Designing a nanobody against a Sphingomonadales DUF3617 domain-containing protein

The chemical problem at this site is how to grip a surface with so few large side chains. It is mostly strand, rich in glycine and serine, with a small hydrophobic patch and polar and charged groups nearby. A binder has to cover exposed backbone and nonpolar carbon without leaving polar atoms stranded. All structures and binding outcomes here were predicted from modeled complexes, and none was measured.

Target, the Sphingomonadales DUF3617 domain-containing protein: MRSLLLRAALGLGIGLAATAAASPETARDLSALSALDSGRWQIRDLDSGASQTLCVGDRRVLMQIRHGAAQCEWTVIRNEARQSTITYSCPNGSGRTAMRLETPRLAQIDSQGVLNGIPYGMRAEARRTGACR

Starting nanobody: QVQLQESGGGLVQAGGSLRLSCAASGSVSNIDYMGWYRQAPGKEREFVAGILIGFFGFYADSVKGRFTISRDNDTVYLQMNSLKPEDTAVYYCAAWKFRTTPTGRALAYWGQGTQVTVSS

Predicted complex (target, then binder):
Amino acid sequence: MRSLLLRAALGLGIGLAATAAASPETARDLSALSALDSGRWQIRDLDSGASQTLCVGDRRVLMQIRHGAAQCEWTVIRNEARQSTITYSCPNGSGRTAMRLETPRLAQIDSQGVLNGIPYGMRAEARRTGACR
Amino acid sequence: QVQLQESGGGLVQAGGSLRLSCAASGSVSNIDYMGWYRQAPGKEREFVAGILIGFFGFYADSVKGRFTISRDNDTVYLQMNSLKPEDTAVYYCAAWKFRTTPTGRALAYWGQGTQVTVSS
């Protein structure tokens, strides 16, 4: 029993934890998205005039607003200082978002996709309005 | 108004292929999306595939890798390969306009449907 435990411990301690698996979160960091301030954001749909409020800690929520906190797989199309574009595949649908950074507290969002079988198109202004809570 | 006409349905053996077509006519210059939906007997209508103008196609998980959606002007196609009996349904073409009024309300248009039957 003790020799098997030693081999299992050695197997756990080697390389697997240190290698490629640690990179996926940092590989999803987009330059324009990282420049945005955290906090309370108002998202205003430019076509309908409707607004919603989000508490943004993880800026990535701004790239998939219609899909919320769903676990989506991203493909980065464009990663520039003031412009980020991705496509995403989620359990409830897929889409794409282009985000253009104007200031750390102001961004333009263009999203199109399908959610639960229904297509959507959204152009929105995202503006930080204060602290969360 | 937008009118949608499906064609290309029929009877095919499992493993076979069909190509559906949907021609849009009328006020077509501002269509933003066209897609395919299907309804089997006793089931709700479900999404199959869709295409946003100028972008890639989107697919339901059950058809990924077997079906391909494409668009040529005002006609959308659904190439259906490796057909299975569970693909048997009435297939509907649909089109959406996202910004057709001052309020920005989306409008959807539906075709009459075409039957696809896959025999084992």
């Amino acid at each position: 029993m003790r020799s098997l435990l030693l081999r299992a411990a050695l197997g756990l301690g080697i390389g697997l934890a240190a290698t490629a698996a640690a990179s996926p979160e940092t590989a999803r960091d987009l330059s324009a998205l990282s420049a945005l301030d955290s906090g309370r954001w108002q998202i205003r749909d430019l076509d309908s005039g409707a607004s919603q409020t989000l508490c943004v800690g993880d800026r990535r929520v701004l790239m998939q607003i219609r899909h919320g906190a769903a676990q989506c797989e991203w493909t980065v199309i464009r990663n520039e200082a003031r412009q980020s574009t991705i496509t995403y595949s989620c359990p409830n649908g897929s889409g794409r978002t282009a985000m253009r950074l104007e200031t750390p507290r102001l961004a333009q969002i263009d999203s199109q996709g399908v959610l639960n079988g229904i297509p959507y198109g959204m152009r929105a202004e995202a503006r930080r309005t204060g602290a969360c809570r | 108004q937008v009118q949608l006409q499906e064609s290309g349905g029929g009877l095919v053996q499992a493993g076979g292929s069909l190509r559906l077509s949907c021609a849009a006519s009328g006020s077509v210059s501002n269509i933003d999306y066209m897609g395919w939906y299907r309804q089997a007997p006793g089931k709700e209508r479900e999404f199959v595939a869709g295409i946003l103008i100028g972008f890639f196609g989107f697919y339901a998980d059950s058809v990924k890798g077997r079906f391909t959606i494409s668009r040529d002007n005002d006609t959308v196609y659904l190439q259906m390969n490796s057909l299975k009996p569970e693909d048997t349904a009435v297939y509907y073409c649909a089109a959406w306009k996202f910004r057709t009024t001052p309020t920005g309300r989306a409008l959807a248009y539906w075709g009459q449907g075409t039957q696809v039957t896959v025999s084992s």

Numbering runs sequentially along each chain, not by an antibody scheme. Substitutions always refer to the binder, and each mutant was made from the running best and compared with it.

The first mutant was F98I+R99H, in CDR3. Binder Phe98 lay against target Pro119, Tyr120 and Gly121, while Arg99 sat near the like charge of target Arg123. Checked in silico, this looked like a binder downgrade. Ile98 no longer reached target Gly121, and His99 only grazed target Asp47, Gly121 and Met122. Losing a flat ring over exposed backbone may have outweighed any relief of charge repulsion. The starting design stayed.

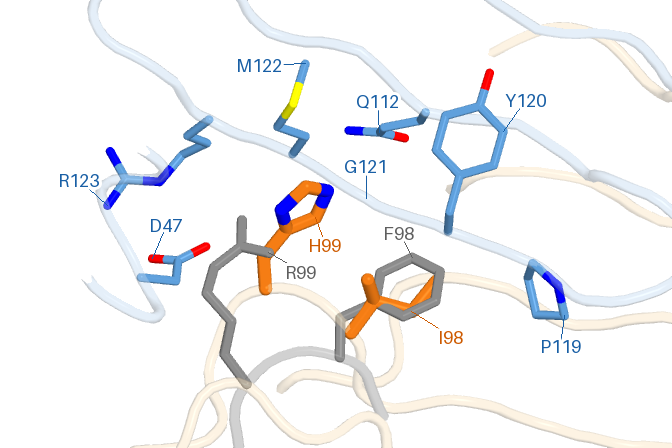
F98I+R99H near target Pro119, Tyr120, Gly121 and Arg123, with old side chains gray, new ones orange and target residues blue. Each close-up shows one of several predicted models, with close polar atoms joined by dashes; the discussion ignores those that don't recur across predictions.

In L52H+F55H, the changes were in CDR2, where Leu52 touched target Gln112 and Phe55 rested on target Arg96. The pair left the predicted hold on the target about as it was. His52 contacted target Gln112 and Gly113 and hydrogen-bonded to the Gly113 backbone, while His55 had no lasting contact. Binder Arg99 also picked up target Gly121. Gains and losses may have canceled, and neither substitution was kept.

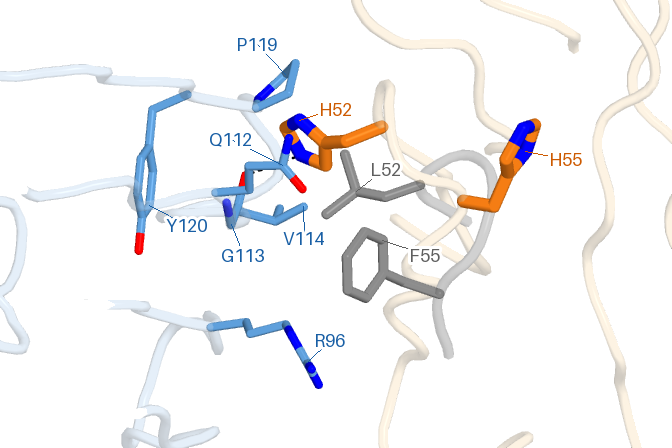
L52H+F55H beside target Arg96, Gln112 and Gly113.

Next came F55Y+F58E+G104Y. Besides Phe55 on target Arg96, this replaced Phe58, which covered target Ser94, Gly95 and Val114, and Gly104, which had no steady partner. Upon these substitutions, the complex was predicted to form far less readily. The model could not place the binder reliably, so no new contacts could be read. A carboxylate against valine and glycine would be costly to desolvate, but either tyrosine could also have contributed. The mutant was dropped.

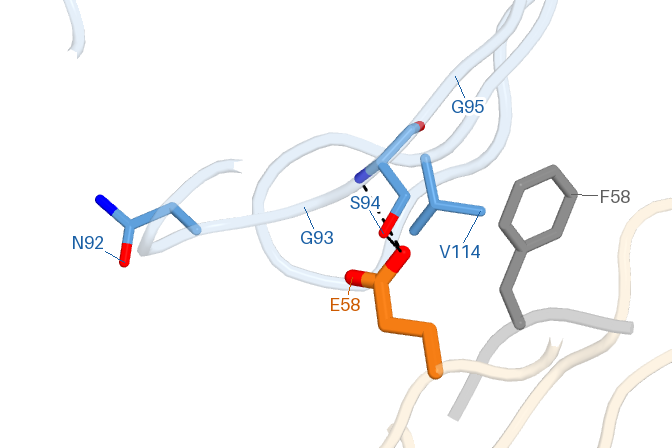
F58E near target Ser94, Gly95 and Val114.

L52I+F55Y again changed the residues on target Gln112 and Arg96, respectively. In silico, it looked like a large downgrade. The binder shifted: Ile52 still met target Gln112, but Tyr55 left Arg96 and merely brushed Gln112. In the framework, Phe47 lost target Gly117, and the Tyr59 backbone gained a hydrogen bond to target Ser94. Isoleucine's branch near the backbone or tyrosine's hydroxyl may have upset the seating of CDR2. The starting design remained the running best.

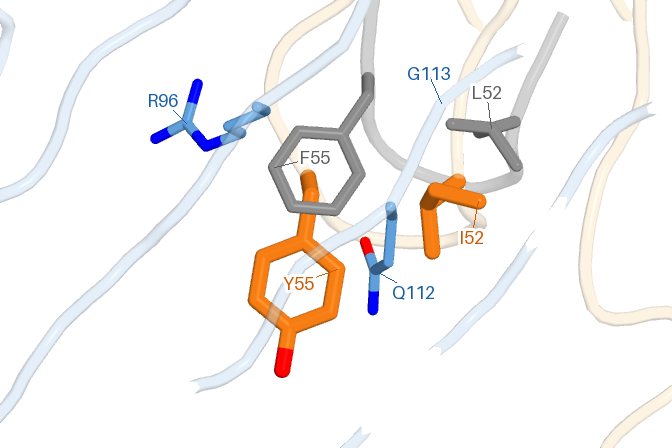
L52I+F55Y near target Arg96, Gln112 and Gly113.

Y33F+L52F altered CDR1 Tyr33, which sat on target Val114 and Pro119, along with Leu52 on target Gln112. It left the modeled hold tighter. Both phenylalanines kept those partners, and framework Tyr37 now packed against target Gly117 as well as bonding to its backbone. Removing a hydroxyl plausibly suited the hydrophobic patch, and a ring could offer the glutamine a broader face, though the effects were not separated. This became the running best, in which binder Phe55 also touched target Gln112.

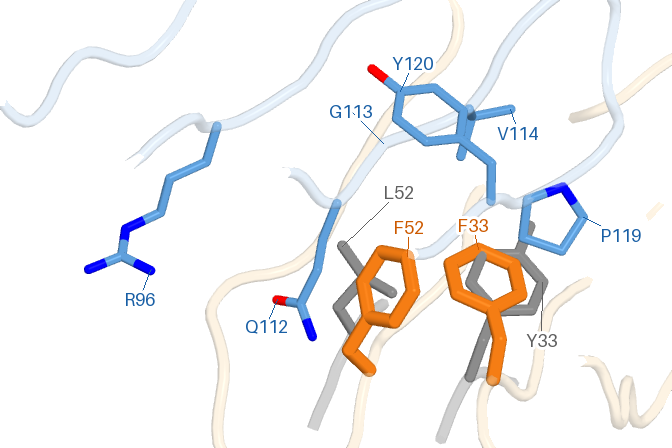
Y33F+L52F against target Gln112, Val114 and Pro119.

F52H+R99I replaced the new ring on target Gln112 and the arginine near target Arg123. The computed complex formed about as readily as before. His52 both packed against Gln112 and hydrogen-bonded to it, and binder Phe56 took over from Phe55 on that glutamine. Ile99 found no steady partner. Histidine seemed a workable flat substitute at 52, and removing the charge at 99 brought no evident benefit in this pairing. Neither was carried forward.

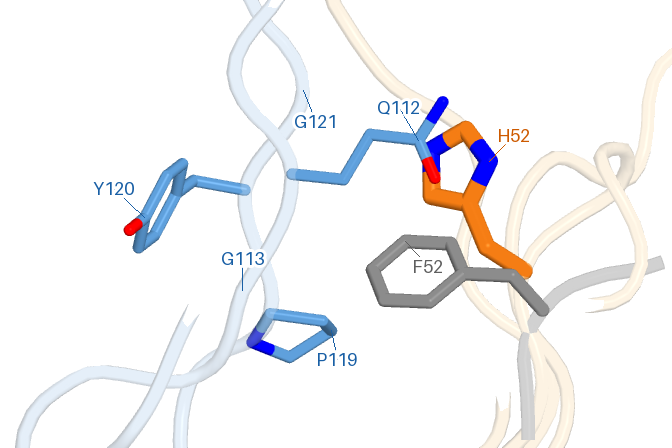
F52H beside target Gln112 and Gly113.

F33H+R99T changed the ring on target Val114 and Pro119, again with the arginine near target Arg123. The in silico check pointed to a downgrade. His33 kept Pro119 but lost Val114, and Thr99 made no stable contact. A smaller, more polar ring was probably a poorer cover for the valine. The running best was unchanged.

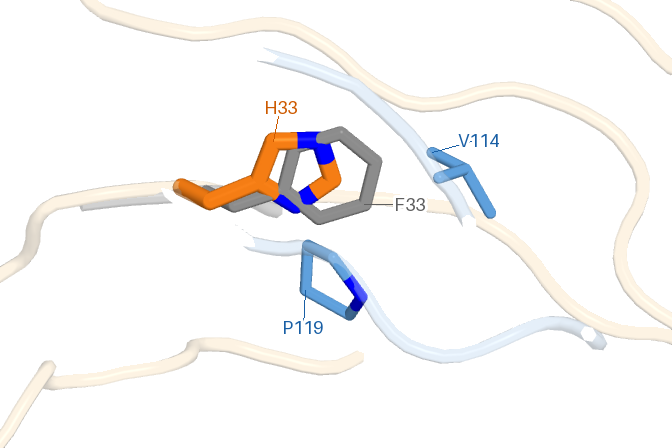
F33H at target Val114 and Pro119.

In W96M+R99H, binder Trp96 had spanned target Ile118 and Pro119, and Arg99 had neighbored target Arg123. The predicted hold came out looser. Met96 reached only Pro119, while binder Phe33 lost target Val114 and Phe55 lost target Gln112. His99 packed against target Asp47, Gly121, Met122 and Arg123, with hydrogen bonds to Asp47 and Arg123. Those peripheral gains apparently could not repay thinner coverage of the hydrophobic center, and the mutant was set aside.

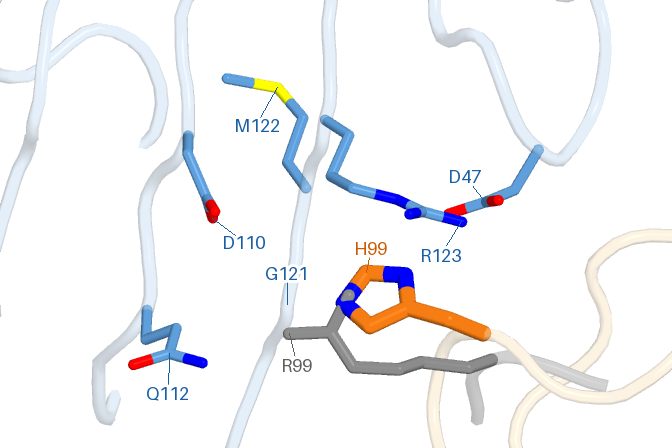
R99H among target Asp47, Gly121, Met122 and Arg123.

F52T+W96M+R99Y replaced the rings on target Gln112 and on target Ile118 and Pro119, plus the arginine by target Arg123. In the model, the complex formed far less readily. Thr52 still touched Gln112, Met96 again missed Ile118, and Tyr99 lay against target Asp47, Gly121 and Arg123. Binder Tyr37 lost its packing on target Gly117, and Phe55 came off Gln112. Shrinking two central aromatics likely cost more than a ring at the edge could return. None was kept.

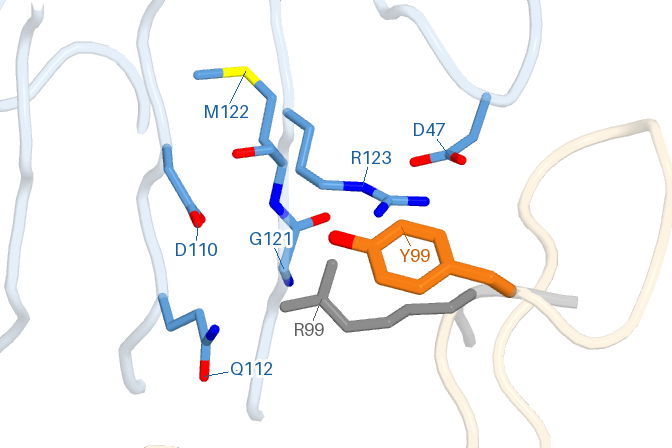
R99Y near target Asp47, Gly121 and Arg123.

F52Y+F98Y added a hydroxyl to each of two rings, one on target Gln112 and the other along target Pro119, Tyr120 and Gly121. Checked computationally, it looked like a downgrade. Tyr52 kept Gln112, reached target Tyr120 and hydrogen-bonded to the backbones of target Gly113 and Tyr120, while Tyr98 retained the old partners. The contacts did not explain the loss, although burying hydroxyls carries a desolvation cost that new bonds need not repay. Both phenylalanines stayed.

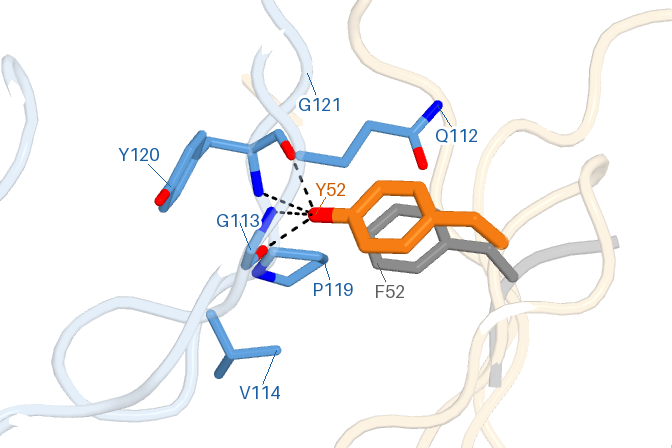
F52Y near target Gln112, Gly113 and Tyr120.

F33H+R99L revisited the ring on target Val114 and Pro119 and the arginine near target Arg123. It left the expected hold looser. His33 again lost Val114, Leu99 had no lasting contact, and binder Phe55 slipped off target Gln112. The same result with a different partner at 99 strengthened the inference that histidine suited position 33 poorly. The running best stood.

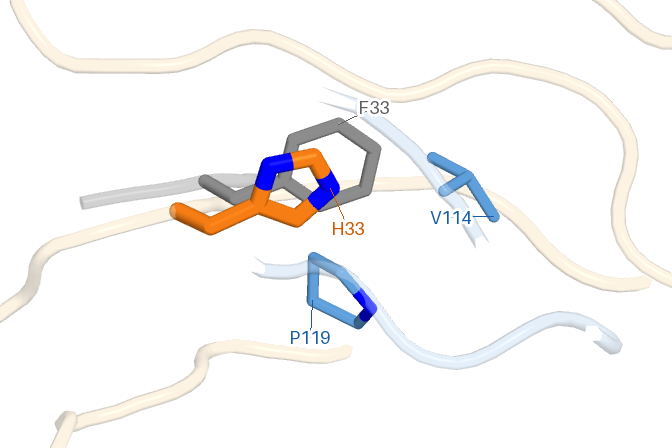
F33H next to target Val114 and Pro119.

F33N+F52I+R99K exchanged the rings on target Val114 and Pro119 and on target Gln112, while keeping a positive charge at the position near target Arg123. The complex was predicted to form far less readily. No trustworthy binding arrangement emerged, so any explanation is tentative. A small polar residue at 33 and a beta-branched one at 52 both fitted the pattern of earlier losses. This mutant was discarded.

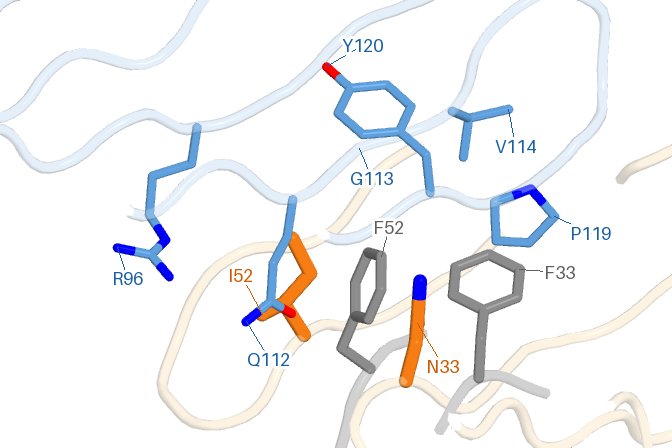
F33N+F52I near target Gln112, Val114 and Pro119.

G54N+T100K changed a CDR2 residue and a CDR3 residue, neither of which steadily touched the target. In silico, it looked like an upgrade. Asn54 hydrogen-bonded to target Gln112, and binder Phe52 gained target Pro119, although Phe55 left Gln112. Lys100 made no steady contact. Pairing with the glutamine's amide without sacrificing a ring was the likeliest benefit, but an indirect contribution from the lysine could not be excluded. Both entered the running best.

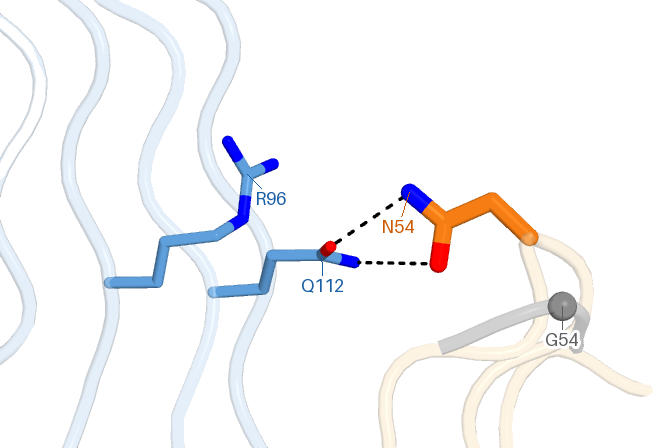
G54N beside target Arg96 and Gln112.

In F58M+T101S+T103A, Phe58 had by now been covering target Ser94, Gly95, Gly113 and Val114, while neither threonine had a steady partner. The predicted hold became tighter. Met58 kept that footprint except for Gly95, Ser101 grazed target Ser48, and Ala103 stayed clear. Binder Phe56 gained target Gln112, and Phe47 lost target Gly117. Flexible, nonpolar methionine may have fitted the shallow surface better, or the smaller residues may have helped CDR3 settle. All three were carried forward.

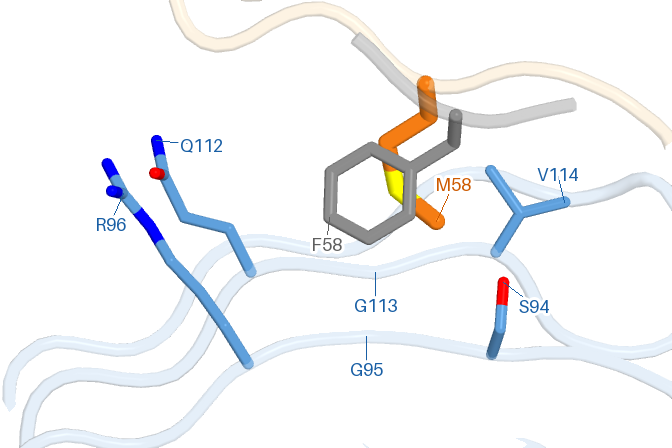
F58M over target Ser94, Gly95, Gly113 and Val114.

N54Q+M58Q lengthened the amide bonded to target Gln112 and replaced the methionine on target Ser94, Gly113 and Val114. Upon this change, the modeled complex formed far less readily. Gln54 had no stable contact, while Gln58 hydrogen-bonded to Ser94 and kept Val114 but lost Gly113. The extra methylene probably misplaced the amide at 54, and a polar group at 58 may have suited the valine poorly, as suspected for glutamate. Neither was kept.

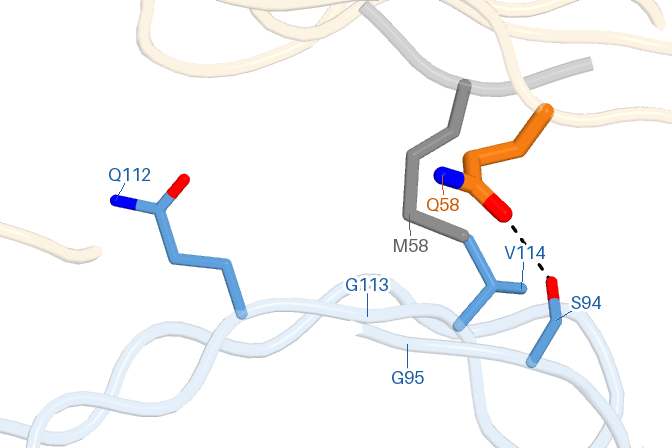
N54Q+M58Q's substitution at position 58, near target Ser94, Gly113 and Val114.

The overall best carried Y33F+L52F+G54N+F58M+T100K+T101S+T103A. It was predicted to bind far better than the start, with a confidently modeled interface.

Final nanobody: QVQLQESGGGLVQAGGSLRLSCAASGSVSNIDFMGWYRQAPGKEREFVAGIFINFFGMYADSVKGRFTISRDNDTVYLQMNSLKPEDTAVYYCAAWKFRKSPAGRALAYWGQGTQVTVSS

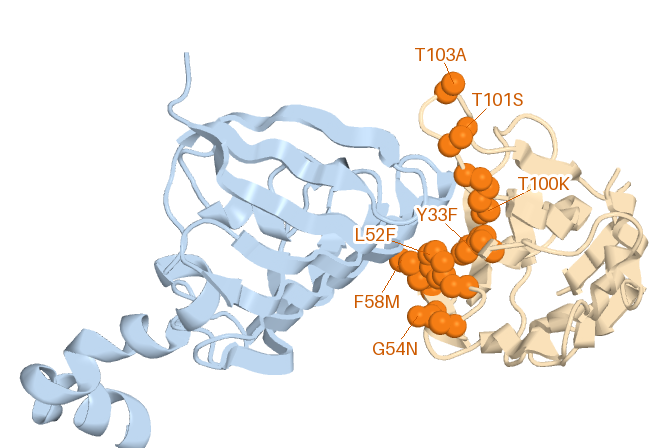
The whole final complex, with the target pale blue, the binder pale orange and side chains that differ from the start as orange spheres.

The predictions favored broad nonpolar cover over the target's hydrophobic patch: binder Phe33 on Val114 and Pro119, Trp96 on Ile118 and Pro119, and Phe98 along Pro119, Tyr120 and Gly121. The framework contributed through Phe47 on target Val114 and Tyr37 bonded to the backbone of target Gly117. Around target Gln112, they favored a flat ring at binder 52 (phenylalanine, with histidine apparently tolerated), a short amide at 54 and Phe56 alongside. Binder 58 did best with a nonpolar side chain, methionine here, over target Ser94, Gly113 and Val114.

Since substitutions always came in groups, the cautions are inferences. The predictions disfavored mutants with polar residues at 33 or 58, beta-branched residues at 52, smaller side chains at 96 or 98, glutamine at 54, or tyrosine at 52, 55 or 98. No mutant replacing binder Arg99 came out ahead, despite its early proximity to target Arg123, and it ended up resting on target Ser48. Added hydrogen bonds accompanied a predicted gain only when the hydrophobic cover was preserved, and even then not always.